Designing a minibinder against a Planctomycetota DNA methyltransferase

A methionine flanked by two prolines marks this site on methylated-DNA--[protein]-cysteine S-methyltransferase, a DNA repair enzyme from Planctomycetota. The binder is an 86-residue helical miniprotein. All structures and binding outcomes here come from computation, and none has been measured.

Target: MCESEAAAARGDGKAVGKGAISARVPLVVQTPGGSVTLLTRDAQQALLLRVRIEAWLAGSADDFGDVPLAEGTAFQKACWRACCSIPRGETRSYSWLAAAAGSPRAARAAGQAMRRNPMPIVVPCHRVVGSGDWIGGYAGDARQSGPTLGIKRALLQLEARSSEVNSRAS

Starting binder: MTSAEFYLSLSPRRRRNLLLFPAIAEALARRAPGQGPAFREDLGELVARQIDELRPYGSRAAIEAFFRENAPGAFELYEAYRRRRQ

Computed backbone of the complex, before any changes:
Amino acid sequence: MCESEAAAARGDGKAVGKGAISARVPLVVQTPGGSVTLLTRDAQQALLLRVRIEAWLAGSADDFGDVPLAEGTAFQKACWRACCSIPRGETRSYSWLAAAAGSPRAARAAGQAMRRNPMPIVVPCHRVVGSGDWIGGYAGDARQSGPTLGIKRALLQLEARSSEVNSRAS
Amino acid sequence: MTSAEFYLSLSPRRRRNLLLFPAIAEALARRAPGQGPAFREDLGELVARQIDELRPYGSRAAIEAFFRENAPGAFELYEAYRRRRQ
């Protein structure tokens, strides 16, 4: 995997035509000697996920269930997996997350797993809240264990509005 | 190490996440409700956390160069965040 991608990354630095080569999408990377165009499946997957993220922000109900988890410890991955099971528009506590991840006493560590989430939205860490993560009116000087309070509030508000629209449309 | 060497040293799954994460931050800056200076600072902190998580895999300079070259909107959020923490 890494060797073939490295070889692709050392290509001639030009974009590759779409229809003639299966699904490769270039990513331009700058070096001291100039730009290098990367023709990797990872770059294509990231661009396709970007389109899905934009659609999700615009109201789509995408749950990203096909996206593989990031690399991490077994506990981090268990937390991210449990987090992915929280339905849109709902929230869970860090204690719930720790228990769902198999370590019911590890709520602080579960919070650290949320803080280290490399794919917000795809892994919906904003749905995991603590007592210091009030939404709307109760200001805390909380050192957040997950996404910052402002981002968390924005995403939860977005989901509430999208859920209401989807409910009325059905 | 160069930004390219940094990128190529990562596993395929870390490469995907590295490309996706700054796009998420940039999309939030454009589309999330409640935008303003405090929200943009929160996004800058989010990018800074990502860069910190990547430090075992490359120099800070190489990681920053990668963001500057491939995600300039996210890099601007990060720079603004860093300036306030100096």

The binder's second helix lies across that methionine, target Met119, and a neighboring target helix, while its third helix meets target Arg115, Arg116 and Ile151. Substitutions always refer to the binder, and the starting sequence is the first lead.

Design 1 makes P33K and R49I. Pro33 grazes target Ala154, Leu158 and Arg161, and Arg49 sits near the like-charged target Arg115. The binder bearing both is predicted to outperform the current lead, and replaces it. Lys33 makes no lasting contact, while Ile49 packs against target Arg115 and Arg116. Trading repulsion for nonpolar contact plausibly helps, though neither substitution is tested alone.

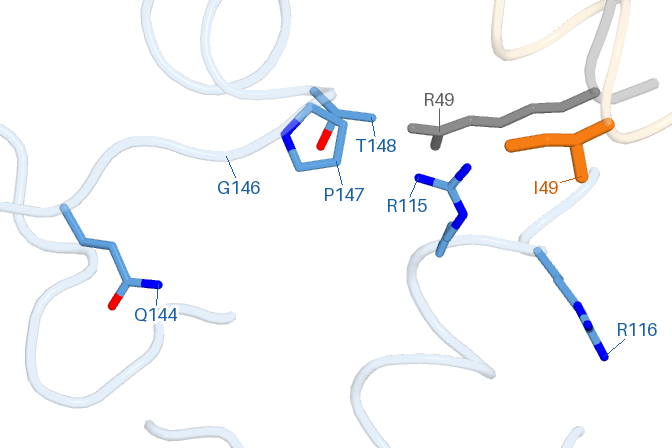
R49I near target Arg115 and Arg116, with the old side chain gray, the new one orange and target residues blue. Here and below, any dashes link polar atoms that lie close in one sampled model; the text goes by what most predictions agree on, which may be fewer bonds.

Design 2 makes E5S, A23E and R30F. Glu5 brushes target Gln30, Ala23 rests against target Ala46 and Arg50, and Arg30, near that same arginine, forms a salt bridge with target Glu54. With these installed, the binder is expected to prove far inferior, so the lead stands. No reliable pose emerges. Glutamate may be too large for alanine's space, and phenylalanine cannot keep the salt bridge.

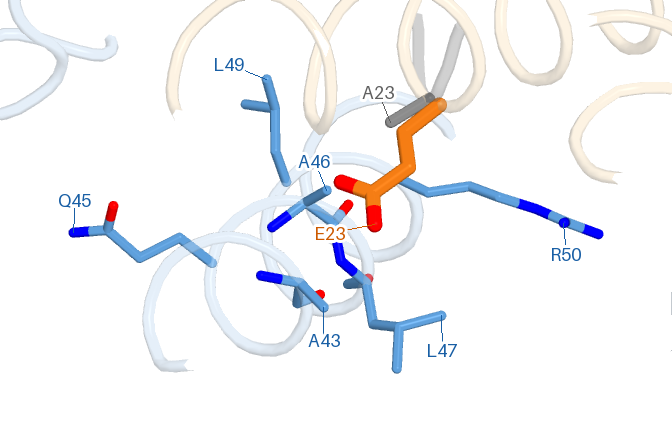
A23E overlaid on the earlier pose, near target Ala46 and Arg50.

Design 3 makes A27L and E69Y. Ala27 touches target Ile53 and Glu54, while Glu69 skims target Thr31, Gly33 and Val36. The pair yields a binder modelled to grip about as firmly as the current lead, which stays. Leu27 additionally reaches target Arg50, and Tyr69 contacts target Val28 and hydrogen-bonds to target Gln30. There seems to be room for larger side chains, but no clear reward.

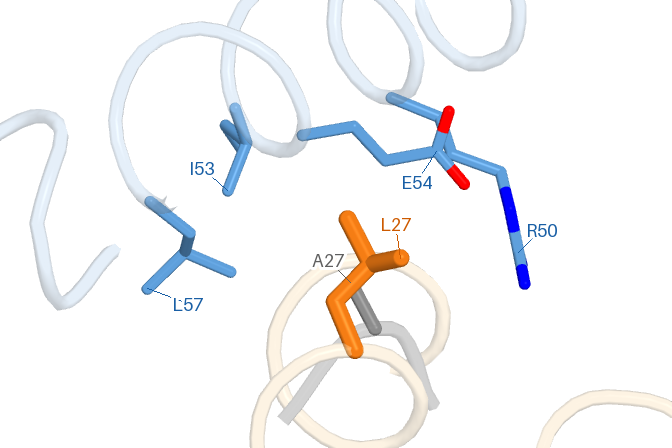
A27L beside target Arg50, Ile53 and Glu54.

Design 4 makes L19E, L20M and L43E. On the target, Leu19 contacts Leu38, Asp42 and Ala43; Leu20 contacts Ala46, Leu49 and Met119; and Leu43 contacts Ile151. The binder bearing them is predicted to fall far short of the current lead and is dropped. It finds no convincing placement. The glutamates are the likeliest culprits, since one brings negative charge to an aspartate and the other to a hydrophobic side chain.

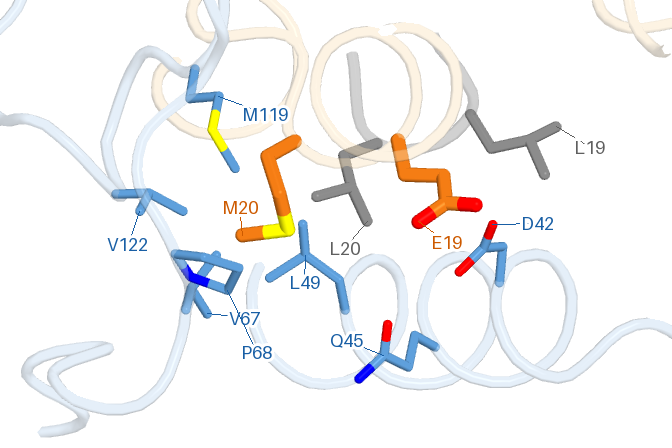
L20M and L19E overlaid on the earlier pose, near target Asp42, Leu49 and Met119.

Design 5 makes R16K, L28A and F39T. Arg16 leans on target Asp42, Leu28 on target Leu57 and Ile121, and Phe39 on target Ile151 and Ala154. With these installed, the binder is expected to be much weaker, and the lead is unchanged. Its position on the target is uncertain. Shrinking two large hydrophobic residues probably leaves gaps, although the lysine's share is unknown.

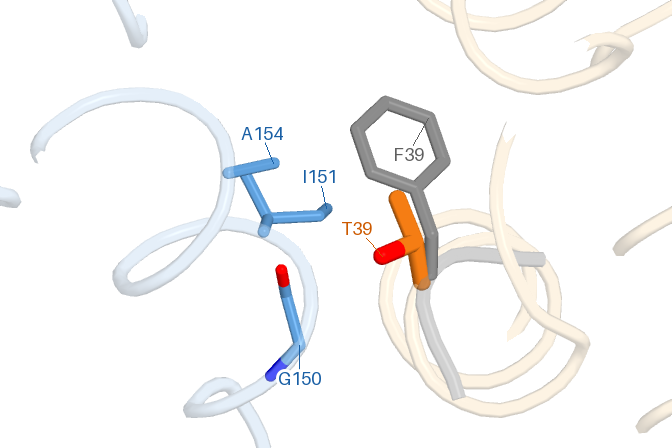
F39T overlaid on the earlier pose, near target Ile151 and Ala154.

Design 6 makes N17L and D42L. Asn17 touches target Ala70. Binder Asp42 contacts target Thr148 and hydrogen-bonds to the backbone of target Leu149, Gly150 and Ile151. The pair yields a binder predicted to grip less firmly than the current lead, so neither is kept. Leu17 still touches target Ala70, but Leu42 only rests against target Gly150 and Ile151, and the pose shifts. A carboxylate suits the exposed backbone NH groups at the start of a helix, and leucine likely forfeits that cap.

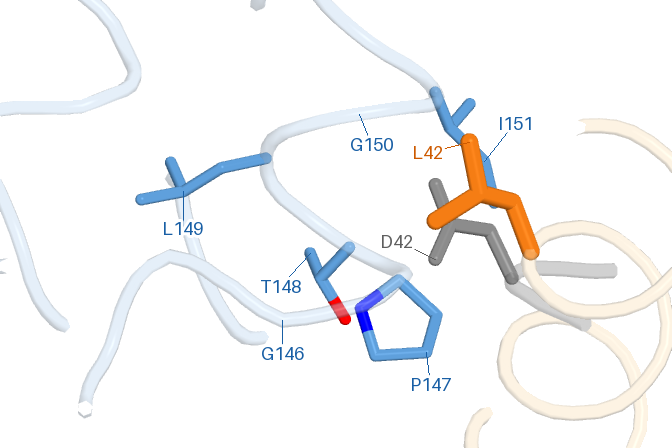
D42L beside target Leu149, Gly150 and Ile151.

Design 7 makes R13E and L20M. Arg13 forms a salt bridge with target Glu71 but lies near target Lys77, and Leu20 sits against target Ala46, Leu49 and Met119. The binder bearing both is predicted to beat the current lead and takes over. Met20 keeps those neighbors and adds target Gln45, so its flexible chain may fit better, which suggests it was not the problem in design 4. Glu13 now faces the like-charged target Glu71, and the contacts do not show whether it helps.

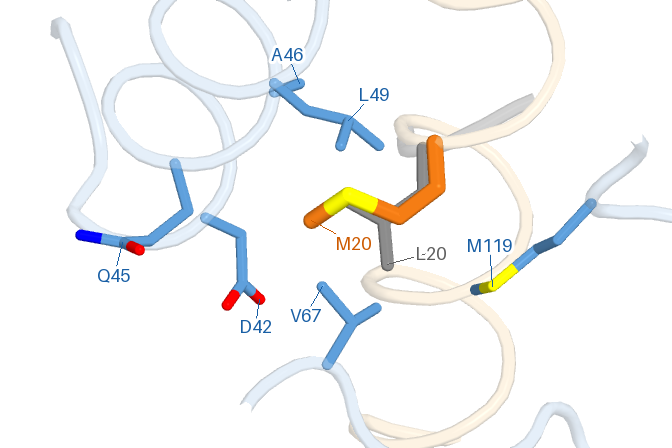
L20M among target Gln45, Ala46, Leu49 and Met119.

Design 8 makes R31Y, D42E and I49R. Arg31 contacts target Leu57 and hydrogen-bonds to its backbone, binder Asp42 caps target residues 149 to 151, and Ile49 lies against target Arg115 and Arg116. With these installed, the binder is expected to prove roughly equivalent, and the lead stays. Tyr31 keeps only the packing, Glu42 keeps the backbone bond to target Ile151, and Arg49 still touches target Arg115. Glutamate may preserve enough of the cap, or gains and losses may cancel.

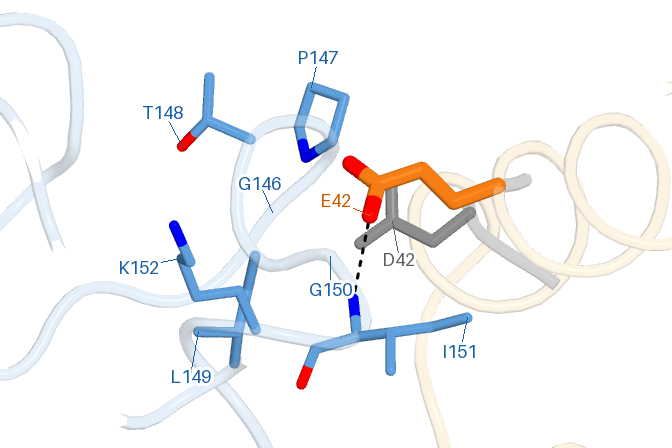
D42E beside target Leu149, Gly150 and Ile151.

Design 9 makes R31Y, I49R and Q50R. Arg31 and Ile49 start as before, while Gln50 hydrogen-bonds to the backbone of target Arg116 and touches target Pro118. The set yields a binder modelled to grip far less firmly than the current lead, and is discarded. No dependable pose is found. Design 8 tolerates the first two substitutions, so suspicion falls on Q50R, which puts a second new positive charge near the target's arginine pair.

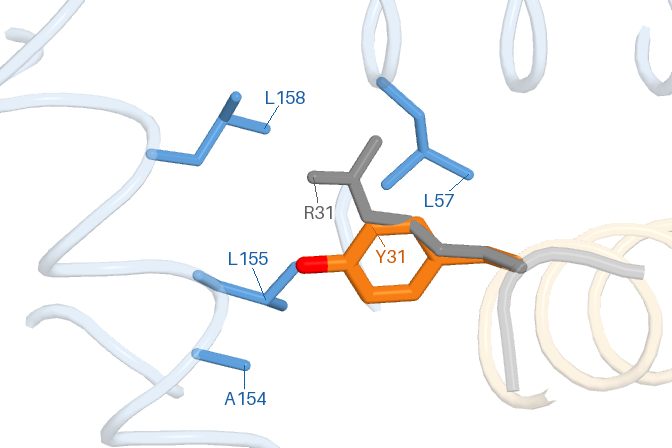
R31Y overlaid on the earlier pose, near target Leu57 and Leu158.

Design 10 makes D42V and I49R, replacing the capping aspartate and the isoleucine beside target Arg115 and Arg116. The binder bearing them is predicted to trail the current lead badly and is set aside. The pose shifts, Val42 touches target Gly150 and Ile151 without hydrogen bonds, and Arg49 bonds to the backbone of target Pro147. Since design 8 accommodates Arg49 alongside Glu42, losing the carboxylate is the more likely cause.

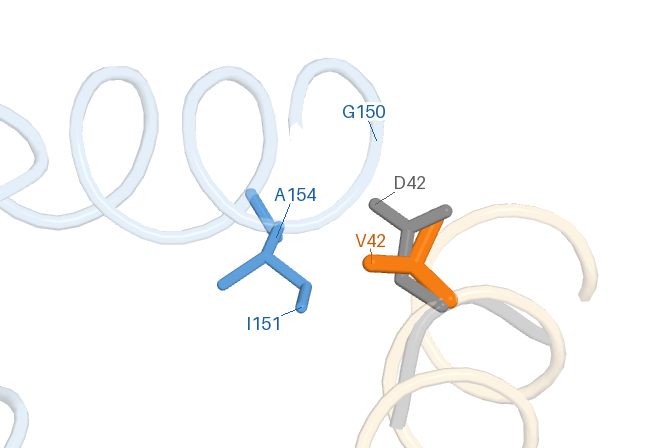
D42V near target Gly150 and Ile151, with the old binder overlaid on the new pose.

Design 11 makes D42E, L46N and E69H. Binder Asp42 provides the cap, Leu46 lightly touches target Ile151, and Glu69 has no persistent contact. With these installed, the binder is expected to prove far inferior, leaving the lead in place. It has no well-defined pose. Glu42 is tolerated in design 8, so the polar Asn46 may disturb the packing nearby, though the contacts cannot settle this.

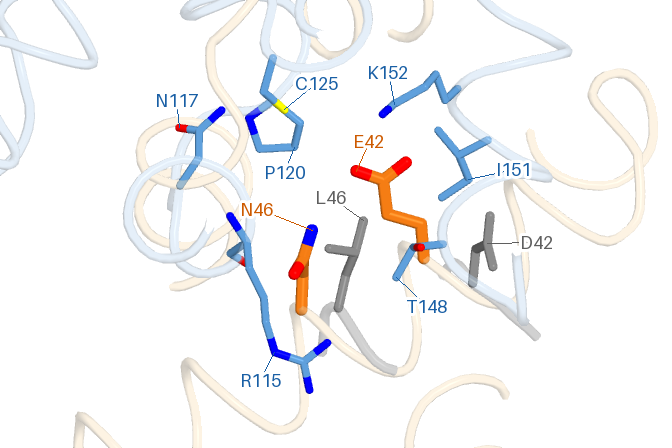
D42E and L46N overlaid on the earlier pose, near target Pro120, Thr148 and Ile151.

Design 12 makes L8Q, R31Y and F66Y. Leu8 and Phe66 have no regular target contact, and Arg31 meets the side chain and backbone of target Leu57. The set yields a binder predicted to grip more firmly than the current lead, and all three carry forward. Tyr31 packs against target Leu57, Gln8 and Tyr66 stay off the interface, and binder Glu13 no longer has its close like-charge approach to target Glu71. An aromatic ring suits leucine, but R31Y brings no overall gain in designs 8 and 9, so the credit is unclear.

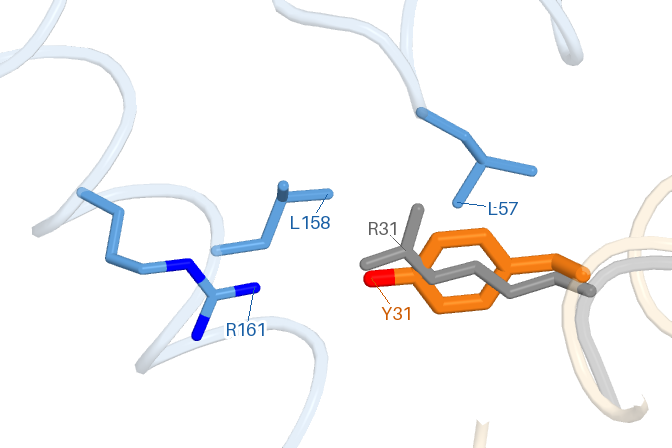
R31Y near target Leu57, Leu158 and Arg161.

Design 13 makes R30V and Q35S. Arg30 pairs with target Glu54 while close to target Arg50, and Gln35 grazes target Ala154. The binder bearing both is predicted to perform like the current lead, which is retained. Val30 only brushes target Arg50, and Ser35 has no stable contact. Removing an attraction and a repulsion together may balance out, which also argues against the lost salt bridge alone explaining design 2.

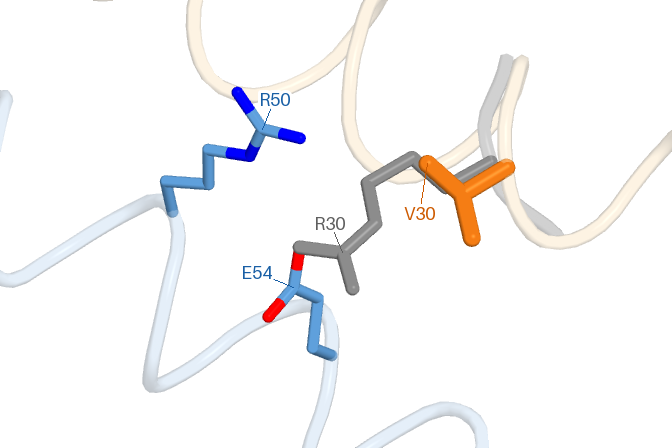
R30V near target Arg50 and Glu54.

Design 14 makes M20A, Y31F and E69R. Met20 contacts target Gln45, Ala46, Leu49 and Met119, Tyr31 contacts target Leu57, and Glu69 has no steady partner. With these installed, the binder is expected to be about equivalent, so the lead holds. Ala20 keeps only target Met119, Phe31 keeps target Leu57, and Arg69 remains unpaired. The pose shifts and binder Tyr7 hydrogen-bonds to target Asp42, perhaps offsetting the lost packing.

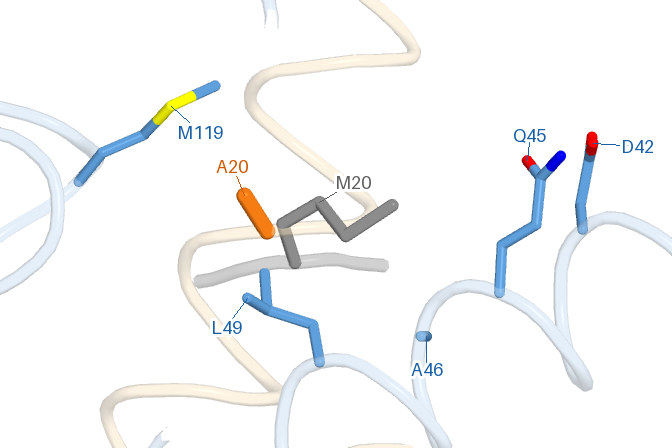
M20A among target Gln45, Ala46, Leu49 and Met119.

Design 15 makes R15L and E53M. Arg15 has no consistent contact, and Glu53 forms a salt bridge with target Arg116. The pair yields a binder modelled to grip about as firmly as the current lead, and is not adopted. Leu15 stays off the target, while Met53 settles against target Pro118 in a shifted pose. Nonpolar contact may compensate for the ion pair.

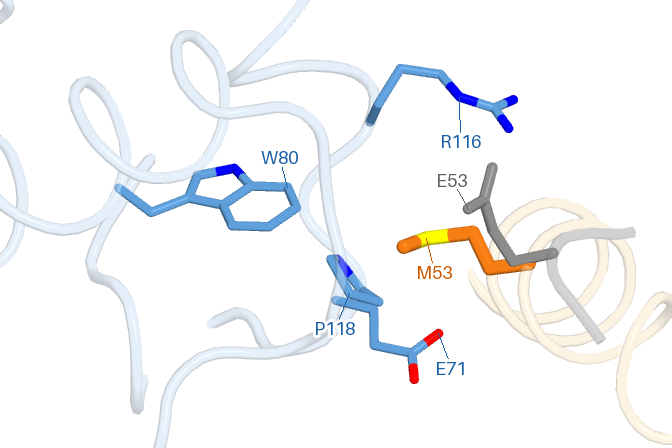
E53M near target Arg116 and Pro118, with the old binder overlaid on the new pose.

Design 16 makes Q35F and D42L. Gln35 skims target Ala154, and binder Asp42 hydrogen-bonds to the backbone of target Gly150 and Ile151. The binder bearing both is predicted to do far worse than the current lead and is rejected. The pose shifts, Phe35 just reaches target Arg161, and Leu42 contacts target Pro147, Gly150 and Ile151 without hydrogen bonds. As in designs 6 and 10, the missing cap is the probable cause.

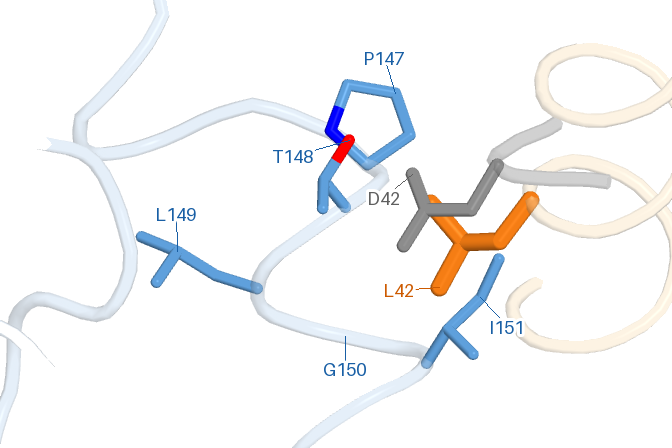
D42L beside target Pro147, Gly150 and Ile151.

The best overall is design 12, carrying L8Q, R13E, L20M, R31Y, P33K, R49I and F66Y. It is predicted to bind far better than the starting binder, with a confidently modelled interface.

Final binder: MTSAEFYQSLSPERRRNLLMFPAIAEALARYAKGQGPAFREDLGELVAIQIDELRPYGSRAAIEAYFRENAPGAFELYEAYRRRRQ

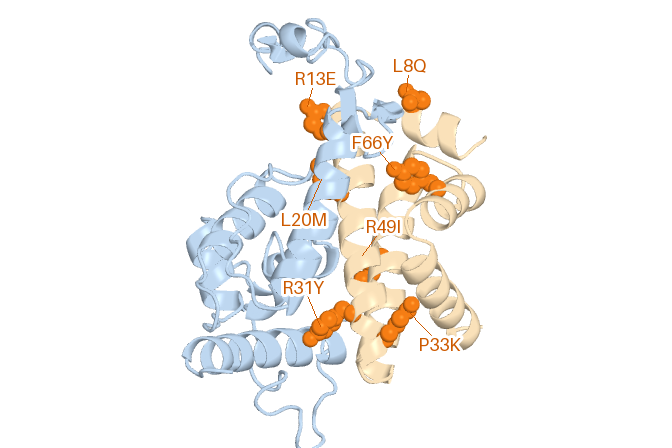
The final complex, with the target pale blue, the binder pale orange and side chains that differ from the start shown as orange spheres.

For this target, the predictions favor a carboxylate at binder position 42, capping the backbone at target Gly150 and Ile151. Aspartate is retained throughout the leads, glutamate is tolerated in one combination, and every design with leucine or valine there fares worse.

They also favor a hydrophobic binder face: Met20 and the never-substituted Phe21 and Ile24 around the target's Pro118, Met119 and Pro120; Leu28 and an aromatic residue at 31 against target Leu57; and Phe39 against target Ile151. Beside target Arg115 and Arg116, the preferred binder residues are a nonpolar Ile49 and a neutral, hydrogen-bonding Gln50. Binder positions 27, 30 and 53 appear more forgiving.

With the caveat that every substitution is tested in company, the predictions argue against acidic residues at binder positions 19, 23 and 43, small ones at 28 and 39, and arginines at both 49 and 50.